Client: What surface of the target does the binder cover?

Consultant: The modelled site spans helices and neighbouring strands and loops of a Paenibacillus Rho termination factor N-terminal domain-containing protein. All structures and binding effects here are inferred by computation, not observed.

Client: The target sequence is: MPKVLKDFRDRHTRKIYRIDSDYDVTNEDYLKHLQNLGYVEVDLEDMTKEELLDYAKAKEIGGVNATMKKADILETIKAVP

The starting antibody Fv is: VH: QVQLQQSGAELVKPGASVKLSCKASGYTFTDYDMYWVKQRPGQGLEWIGEIYPKDGETNFNEKFKSKATLTVDKSSSTAYMQLSSLTSEDSAVYYCTRPLIPQYWGQGTLVTVSA VL: DIQMTQSPASLSVSVGETVTITCRASENVGLTGAWYQQKQGKSPQLLVYAAFFLADGVPSRFSGSGSGTQYSLKINSLQSEDFGSYYCQHYSLESTTFGGGTKLEIK

Modelled complex:
Amino acid sequence: MPKVLKDFRDRHTRKIYRIDSDYDVTNEDYLKHLQNLGYVEVDLEDMTKEELLDYAKAKEIGGVNATMKKADILETIKAVP
Amino acid sequence: QVQLQQSGAELVKPGASVKLSCKASGYTFTDYDMYWVKQRPGQGLEWIGEIYPKDGETNFNEKFKSKATLTVDKSSSTAYMQLSSLTSEDSAVYYCTRPLIPQYWGQGTLVTVSA
Amino acid sequence: DIQMTQSPASLSVSVGETVTITCRASENVGLTGAWYQQKQGKSPQLLVYAAFFLADGVPSRFSGSGSGTQYSLKINSLQSEDFGSYYCQHYSLESTTFGGGTKLEIK
Repeated sequence: MPKVLKDFRDRHTRKIYRIDSDYDVTNEDYLKHLQNLGYVEVDLEDMTKEELLDYAKAKEIGGVNATMKKADILETIKAVP
Repeated sequence: QVQLQQSGAELVKPGASVKLSCKASGYTFTDYDMYWVKQRPGQGLEWIGEIYPKDGETNFNEKFKSKATLTVDKSSSTAYMQLSSLTSEDSAVYYCTRPLIPQYWGQGTLVTVSA
Repeated sequence: DIQMTQSPASLSVSVGETVTITCRASENVGLTGAWYQQKQGKSPQLLVYAAFFLADGVPSRFSGSGSGTQYSLKINSLQSEDFGSYYCQHYSLESTTFGGGTKLEIK
């Protein structure tokens, strides 16, 4: 479960989440909203293939491209120390 | 298919009020925030505020707190913005937008404040 | 509140060139930066969110970078359809702020 990075109240459930607690995902679009705002962490497994390619470009990680399967891109990214 | 359809252009006099609408379709209106954005001719974007349709909770740019009132009608999936005490500074295109991912924008409503 | 200082205000370049537009936040905003493109007479369109990720349908010649207080949008090998205005944005659950914009014009 993704980690909470800033205190907030979930608009759907009204539950209050504290920094470092686990977020209970109930709506994927709302999860992306919270991640884009920096309230919930972005896990590599949660990224789309296109997002993983963007992440690799930003981190200067080579050996990935759009013809690869997501799983292989993810494995390559995770292999970097 | 998601659409945000905004009301037509307004020509209004200084001191008057105007109410703009933004009708949403193609998604669950009450599950997503709605933002309003101002753009004066030839100028940049200014965030006015947001409303969460499920409970009507709003947040505003401090600059617009006394200028704009945000409401929704859940039964018609329509967001509204009322602008009060209009001056020439309020002449602009006003957009509604469902923020973030996936993001959708209305086509904009031109408001012209003219004596 | 957070201010976003965008530079340059305008840029005159040729098709095929590479450009970089920058935005500085008045305080550390982490990865909450976004970039928008706006063509004359059209609604803005999201290009980049969370500093790095391309929105659906955005060509790979666009890329975002940065974190904290400094963000950049890079456009490699400019195309004729890339001319227009560009805006950075910081956003939170409580508020959002746009940068002042960059007008990208053909030389």

Numbering runs sequentially along each chain. H: and L: mark the binder's heavy and light chains, and target residues have no prefix.

Consultant: Each trial is compared with the parent sequence, the best design so far. The starting design has no reliable pose, so its contacts are unknown.

Client: The first trial is H:Y52→G, in CDR-H2. True or false: predicted binding changes very little.

Consultant: False; it deteriorates. The pose remains uncertain, so no particular contact can be blamed.

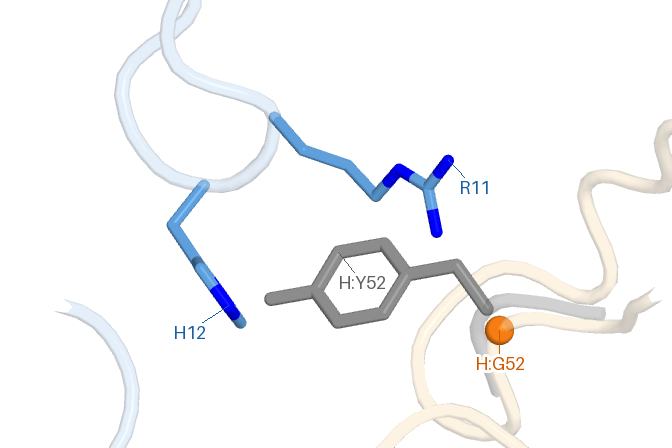
H:Y52→G near target R11 and H12, with the old side chain gray, the new one orange and target residues blue. Here and below, any dashes link polar atoms that lie close in one sampled model; some don't hold up in repeat predictions, and the text doesn't count them.

Client: Is the L:F52→L variant, in CDR-L2, expected to bind worse?

Consultant: Yes, worse. Leucine is greasy but lacks the flat ring, which may matter, though no dependable pose confirms that.

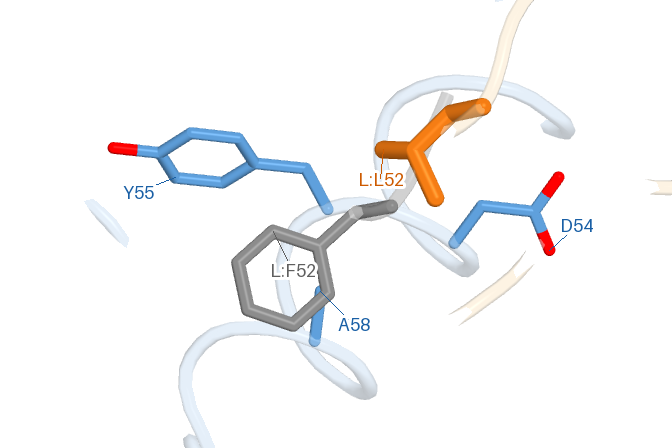
L:F52→L near target D54, Y55 and A58.

Client: Does L:F53→K, next door, disrupt the modelled association?

Consultant: Yes, it does. A charged side chain replaces an aromatic one, but the unresolved pose leaves the cause open.

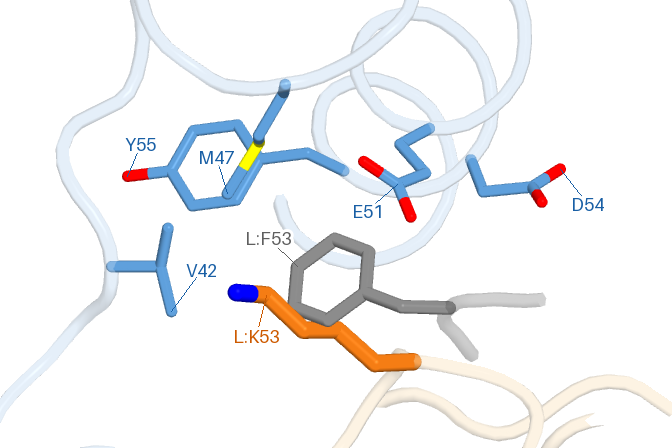
L:F53→K near target M47, E51 and Y55.

Client: Should L:S92→I, in CDR-L3, be avoided?

Consultant: Yes, predicted binding drops. Isoleucine is bulkier and nonpolar, but there are no trustworthy contacts to interpret.

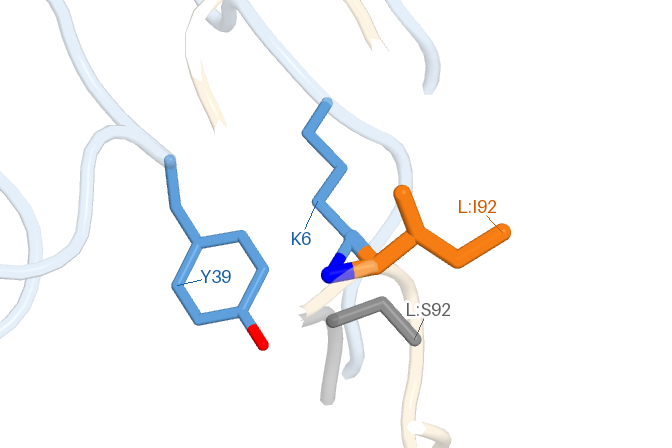
L:S92→I near target K6 and Y39, with the old binder laid onto the new pose.

Client: True or false: H:I101→V, in CDR-H3, changes predicted binding very little.

Consultant: False; binding improves, and this becomes the parent sequence. A credible pose emerges, with H:V101 against target N36. Removing one carbon may let the loop settle against that helix.

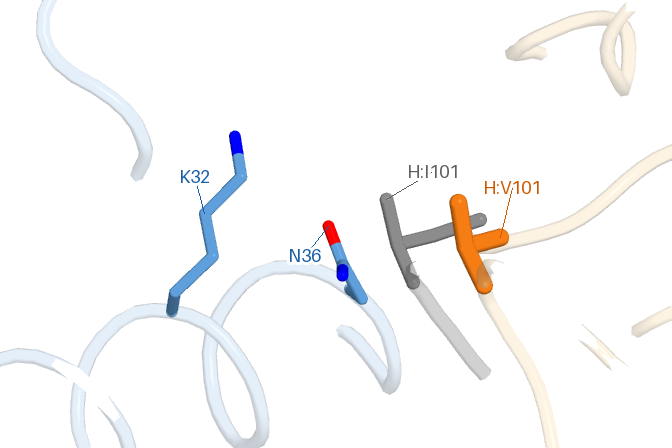
H:I101→V near target K32 and N36.

Client: Next come L:V29→T, L:F52→V and L:S92→T together. L:V29 grazes K6, L:F52 rests on Y55 and A58, and the L:S92 backbone hydrogen-bonds to Y39. Is this variant expected to bind worse?

Consultant: Yes, and the pose becomes uncertain. Losing the ring against Y55 could contribute, but the mutations cannot be separated.

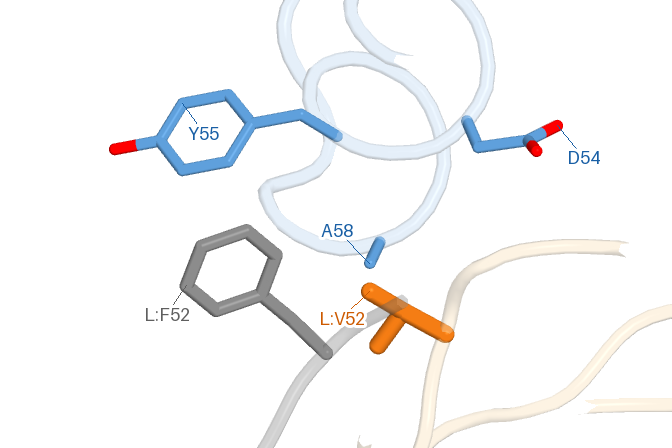
L:F52→V near target D54, Y55 and A58.

Client: What about H:L100→K, L:T32→V and L:A50→S? H:L100 lies against L37. L:T32 hydrogen-bonds to K6 and contacts K6, G38 and Y39, while L:A50 brushes Q35, N36 and G38. Do they disrupt association?

Consultant: Yes, predicted association suffers, and no clear pose remains. A charge beside greasy L37 or the missing threonine hydroxyl might be responsible.

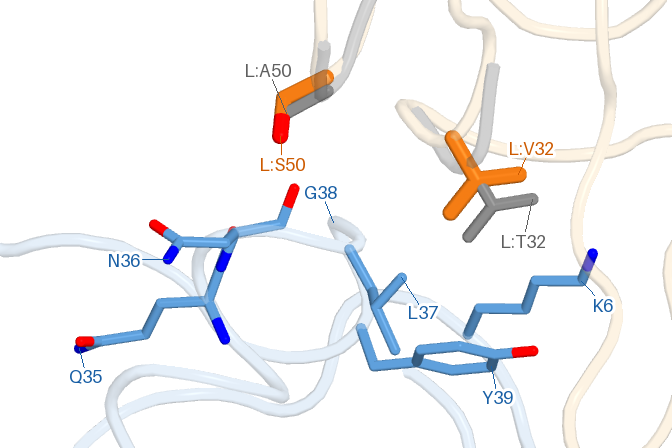
L:T32→V and L:A50→S near target K6, N36 and G38, with the variant laid onto the parent's pose.

Client: Another trial combines L:L31→F, L:T32→V and L:H90→E. L:L31 touches target L5, and the other two hydrogen-bond to K6. Should this set be avoided?

Consultant: Yes, computed binding drops and the pose is unreliable. Glutamate could in principle pair with K6, but any such benefit fails to carry the set.

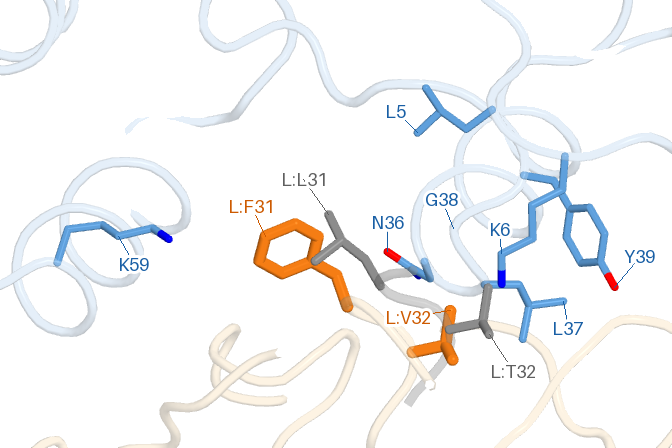
L:T32→V and L:L31→F near target L5, K6 and Y39.

Client: True or false: L:L31→K alone, replacing that contact with target L5, changes predicted binding very little.

Consultant: False; it deteriorates sharply, leaving no dependable pose. Lysine probably makes a poor partner for leucine, especially on a target segment already rich in positive charge.

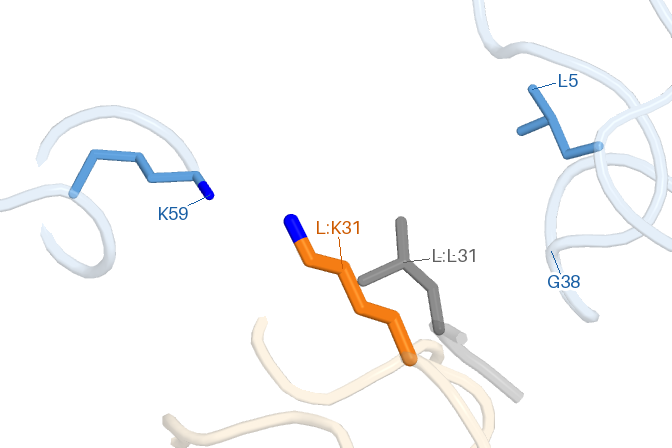
L:L31→K near target L5, G38 and K59.

Client: Is L:A50→K, where alanine skims Q35, N36 and G38, expected to bind worse?

Consultant: Yes, worse, with the pose again in doubt. A long, charged side chain may not fit so near the end of the helix.

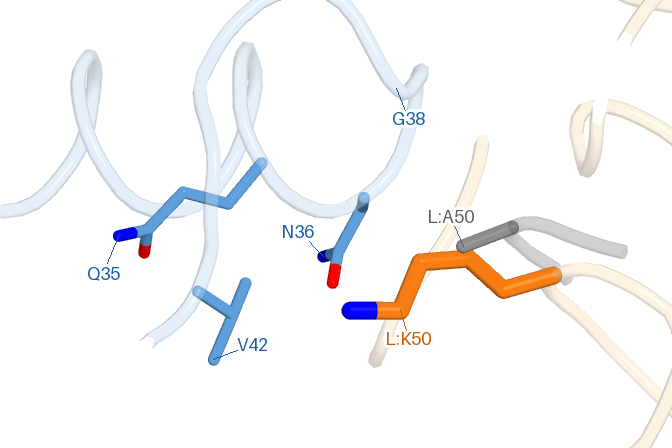
L:A50→K near target Q35, N36 and G38.

Client: H:Y52 leans on R11. Does H:Y52→W disrupt association?

Consultant: No, predicted association is about the same, so the parent sequence stays. Tryptophan contacts R11 and H12 and hydrogen-bonds to the R11 backbone. H:D31 gains contact with H12 and H:Y32 hydrogen-bonds to D29, but H:V101 leaves N36 and L:T32 leaves K6. Gains and losses seem to cancel. Given the glycine result, this position appears to favor a ring, which can lie along arginine.

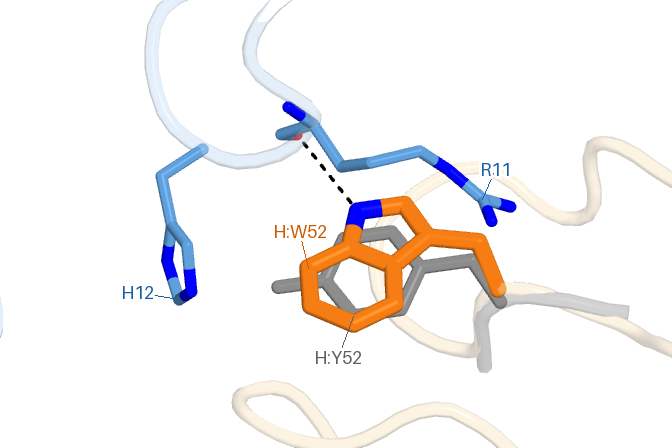
H:Y52→W near target R11 and H12.

Client: Should L:T32→V by itself be avoided? That threonine bonds to K6 and lies against G38 and Y39.

Consultant: Yes, predicted binding drops steeply and the pose loses definition. Valine has nearly the same shape, so the hydroxyl likely matters. The K6 bond may not be the whole reason, since H:Y52→W loses it without a net penalty.

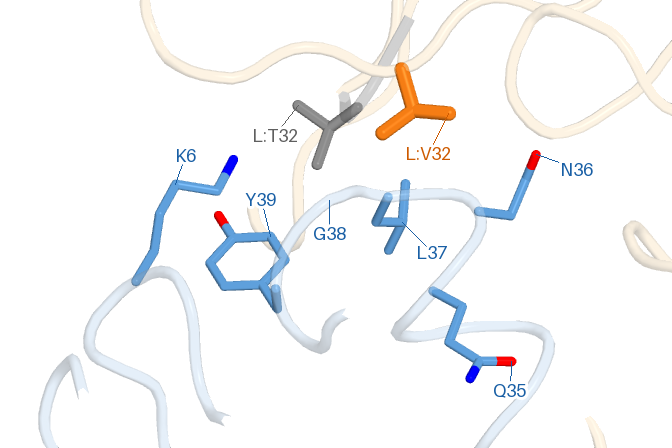
L:T32→V near target K6, G38 and Y39.

Client: True or false: L:F52→W, at the contact with Y55 and A58, changes predicted binding very little.

Consultant: False; it deteriorates greatly, with no convincing pose. Since leucine also fares worse, this spot seems to suit phenylalanine's size and shape, and tryptophan may be too broad.

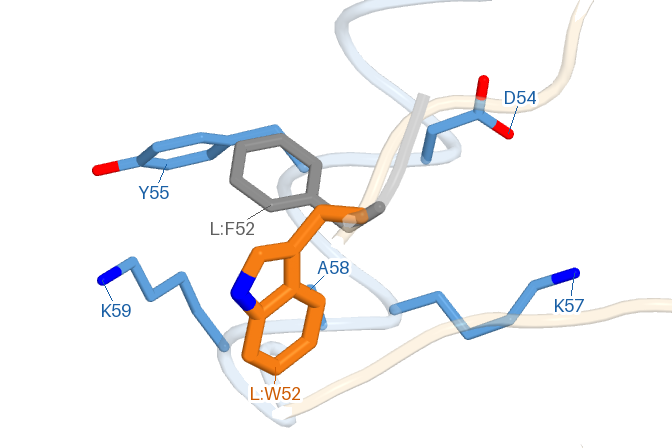
L:F52→W near target Y55, K57 and A58, with the variant laid onto the parent's pose.

Client: H:L100 sits against L37. Is the H:L100→Y variant expected to bind worse?

Consultant: No, far better, and it becomes the parent sequence. The pose shifts, and tyrosine nestles against Y30 and H33, whose rings plausibly suit an aromatic partner. H:Y32 gains a hydrogen bond to D29, and H:D31 a backbone-mediated one to N27. H:V101 leaves N36 and L:T32 leaves K6, so neither contact is indispensable.

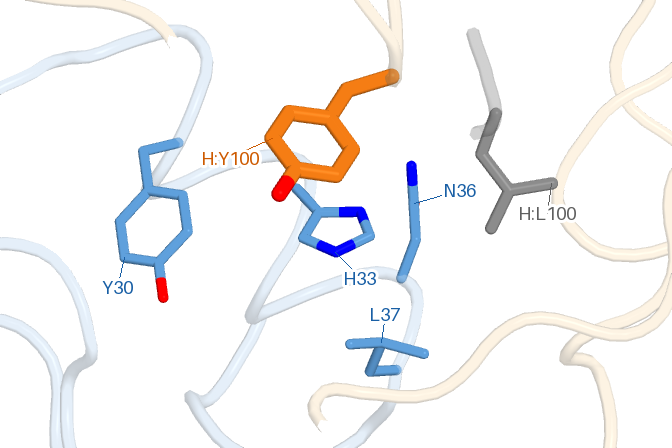
H:L100→Y near target Y30, H33 and L37.

Client: In this parent sequence, L:S92 only grazes L37. Does L:S92→I disrupt association here?

Consultant: Yes, severely, in the prediction. Isoleucine finds no lasting target contact, and the pose moves. H:Y52 meets R11, L:T32 meets G38 and L:F53 meets V42, but H:D31 loses its bond to N27 and H:D33 its bond to H12. The harm may be indirect, with a branched side chain reshaping CDR-L3.

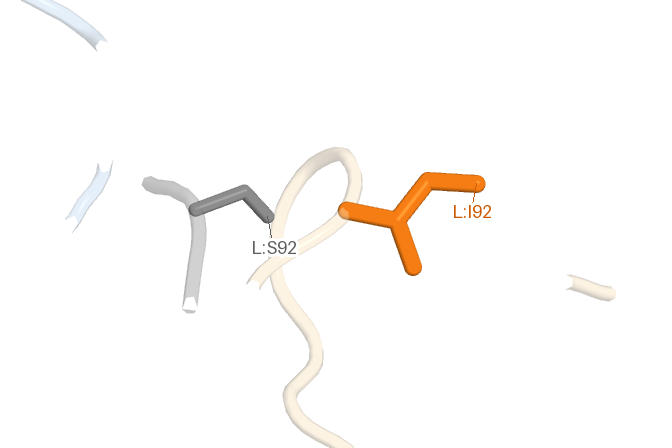
L:S92→I with the old binder laid onto the new pose, and no target residue near enough to draw.

Client: Now take L:T32→S, L:L54→I and L:Y91→L. L:T32 touches L37, L:L54 contacts D54 and makes a backbone-mediated hydrogen bond with it, and L:Y91 lies against H33 and L37. Should this set be avoided?

Consultant: No, it boosts predicted binding and is carried forward. L:S32 keeps a hydroxyl and the L37 contact, L:I54 keeps both interactions with D54, and L:L91 touches L37 but not H33. L:L93 gains a backbone-mediated bond to Y39 and H:Y52 meets R11, while H:D31 loses its bond to N27 and H:D33 its bond to H12. Smaller side chains may fit better around L37, but no single mutation can take the credit.

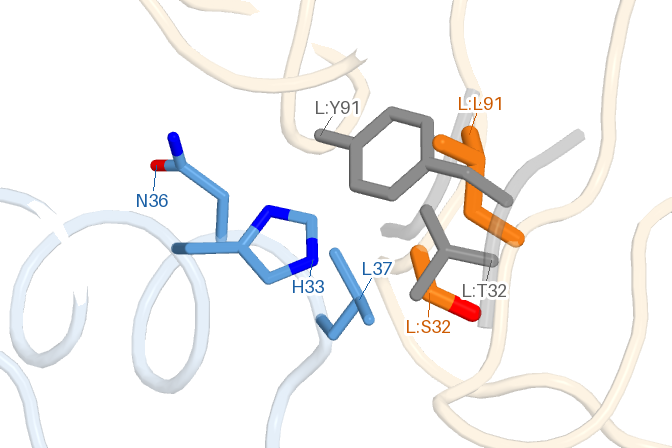
L:Y91→L and L:T32→S near target H33, N36 and L37.

Client: Which design is best overall?

Consultant: That one, carrying H:L100→Y, H:I101→V, L:T32→S, L:L54→I and L:Y91→L. It is predicted to bind far better than the start, with moderate confidence in its interface.

Its sequence is: VH: QVQLQQSGAELVKPGASVKLSCKASGYTFTDYDMYWVKQRPGQGLEWIGEIYPKDGETNFNEKFKSKATLTVDKSSSTAYMQLSSLTSEDSAVYYCTRPYVPQYWGQGTLVTVSA VL: DIQMTQSPASLSVSVGETVTITCRASENVGLSGAWYQQKQGKSPQLLVYAAFFIADGVPSRFSGSGSGTQYSLKINSLQSEDFGSYYCQHLSLESTTFGGGTKLEIK

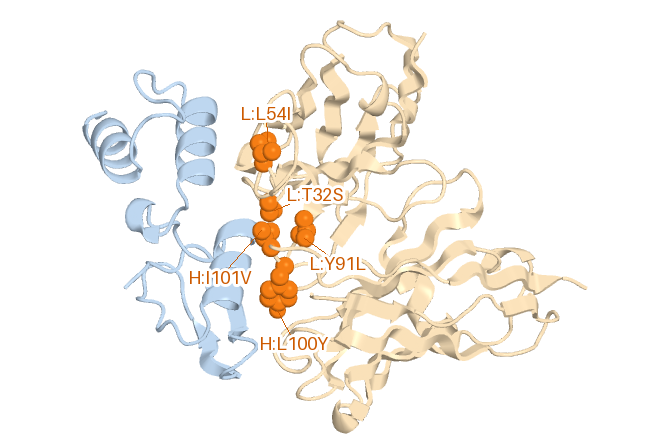
The whole final complex, with the target pale blue, the binder pale orange and side chains that differ from the start as orange spheres.

Client: So what does this target want from a binder?

Consultant: The predictions favor an aromatic ring at H:100 against Y30 and H33, with valine beside it at H:101. Around L37 they favor a small hydroxyl-bearing residue at L:32 and leucines at L:91 and L:93, the latter also reaching F8, L34 and Y39. Phenylalanines suit L:52, against Y55 and A58, and L:53, against M47 and E51.

The target's basic patch takes a ring at H:52, against R11 and H12, and is met by acidic side chains. H:D33, H:E50 and H:E57 form salt bridges with R11, H:E57 also with R9, and H:D55 with R14. H:Y32 and L:Y49 hydrogen-bond to D29 and E51, respectively. These acids and the latter two tyrosines are never varied, so their importance is inferred from the pose alone.

The predictions disfavor lysine at L:31, L:50 and L:53, glycine at H:52, valine at L:32, isoleucine at L:92, and either leucine or tryptophan in place of L:F52.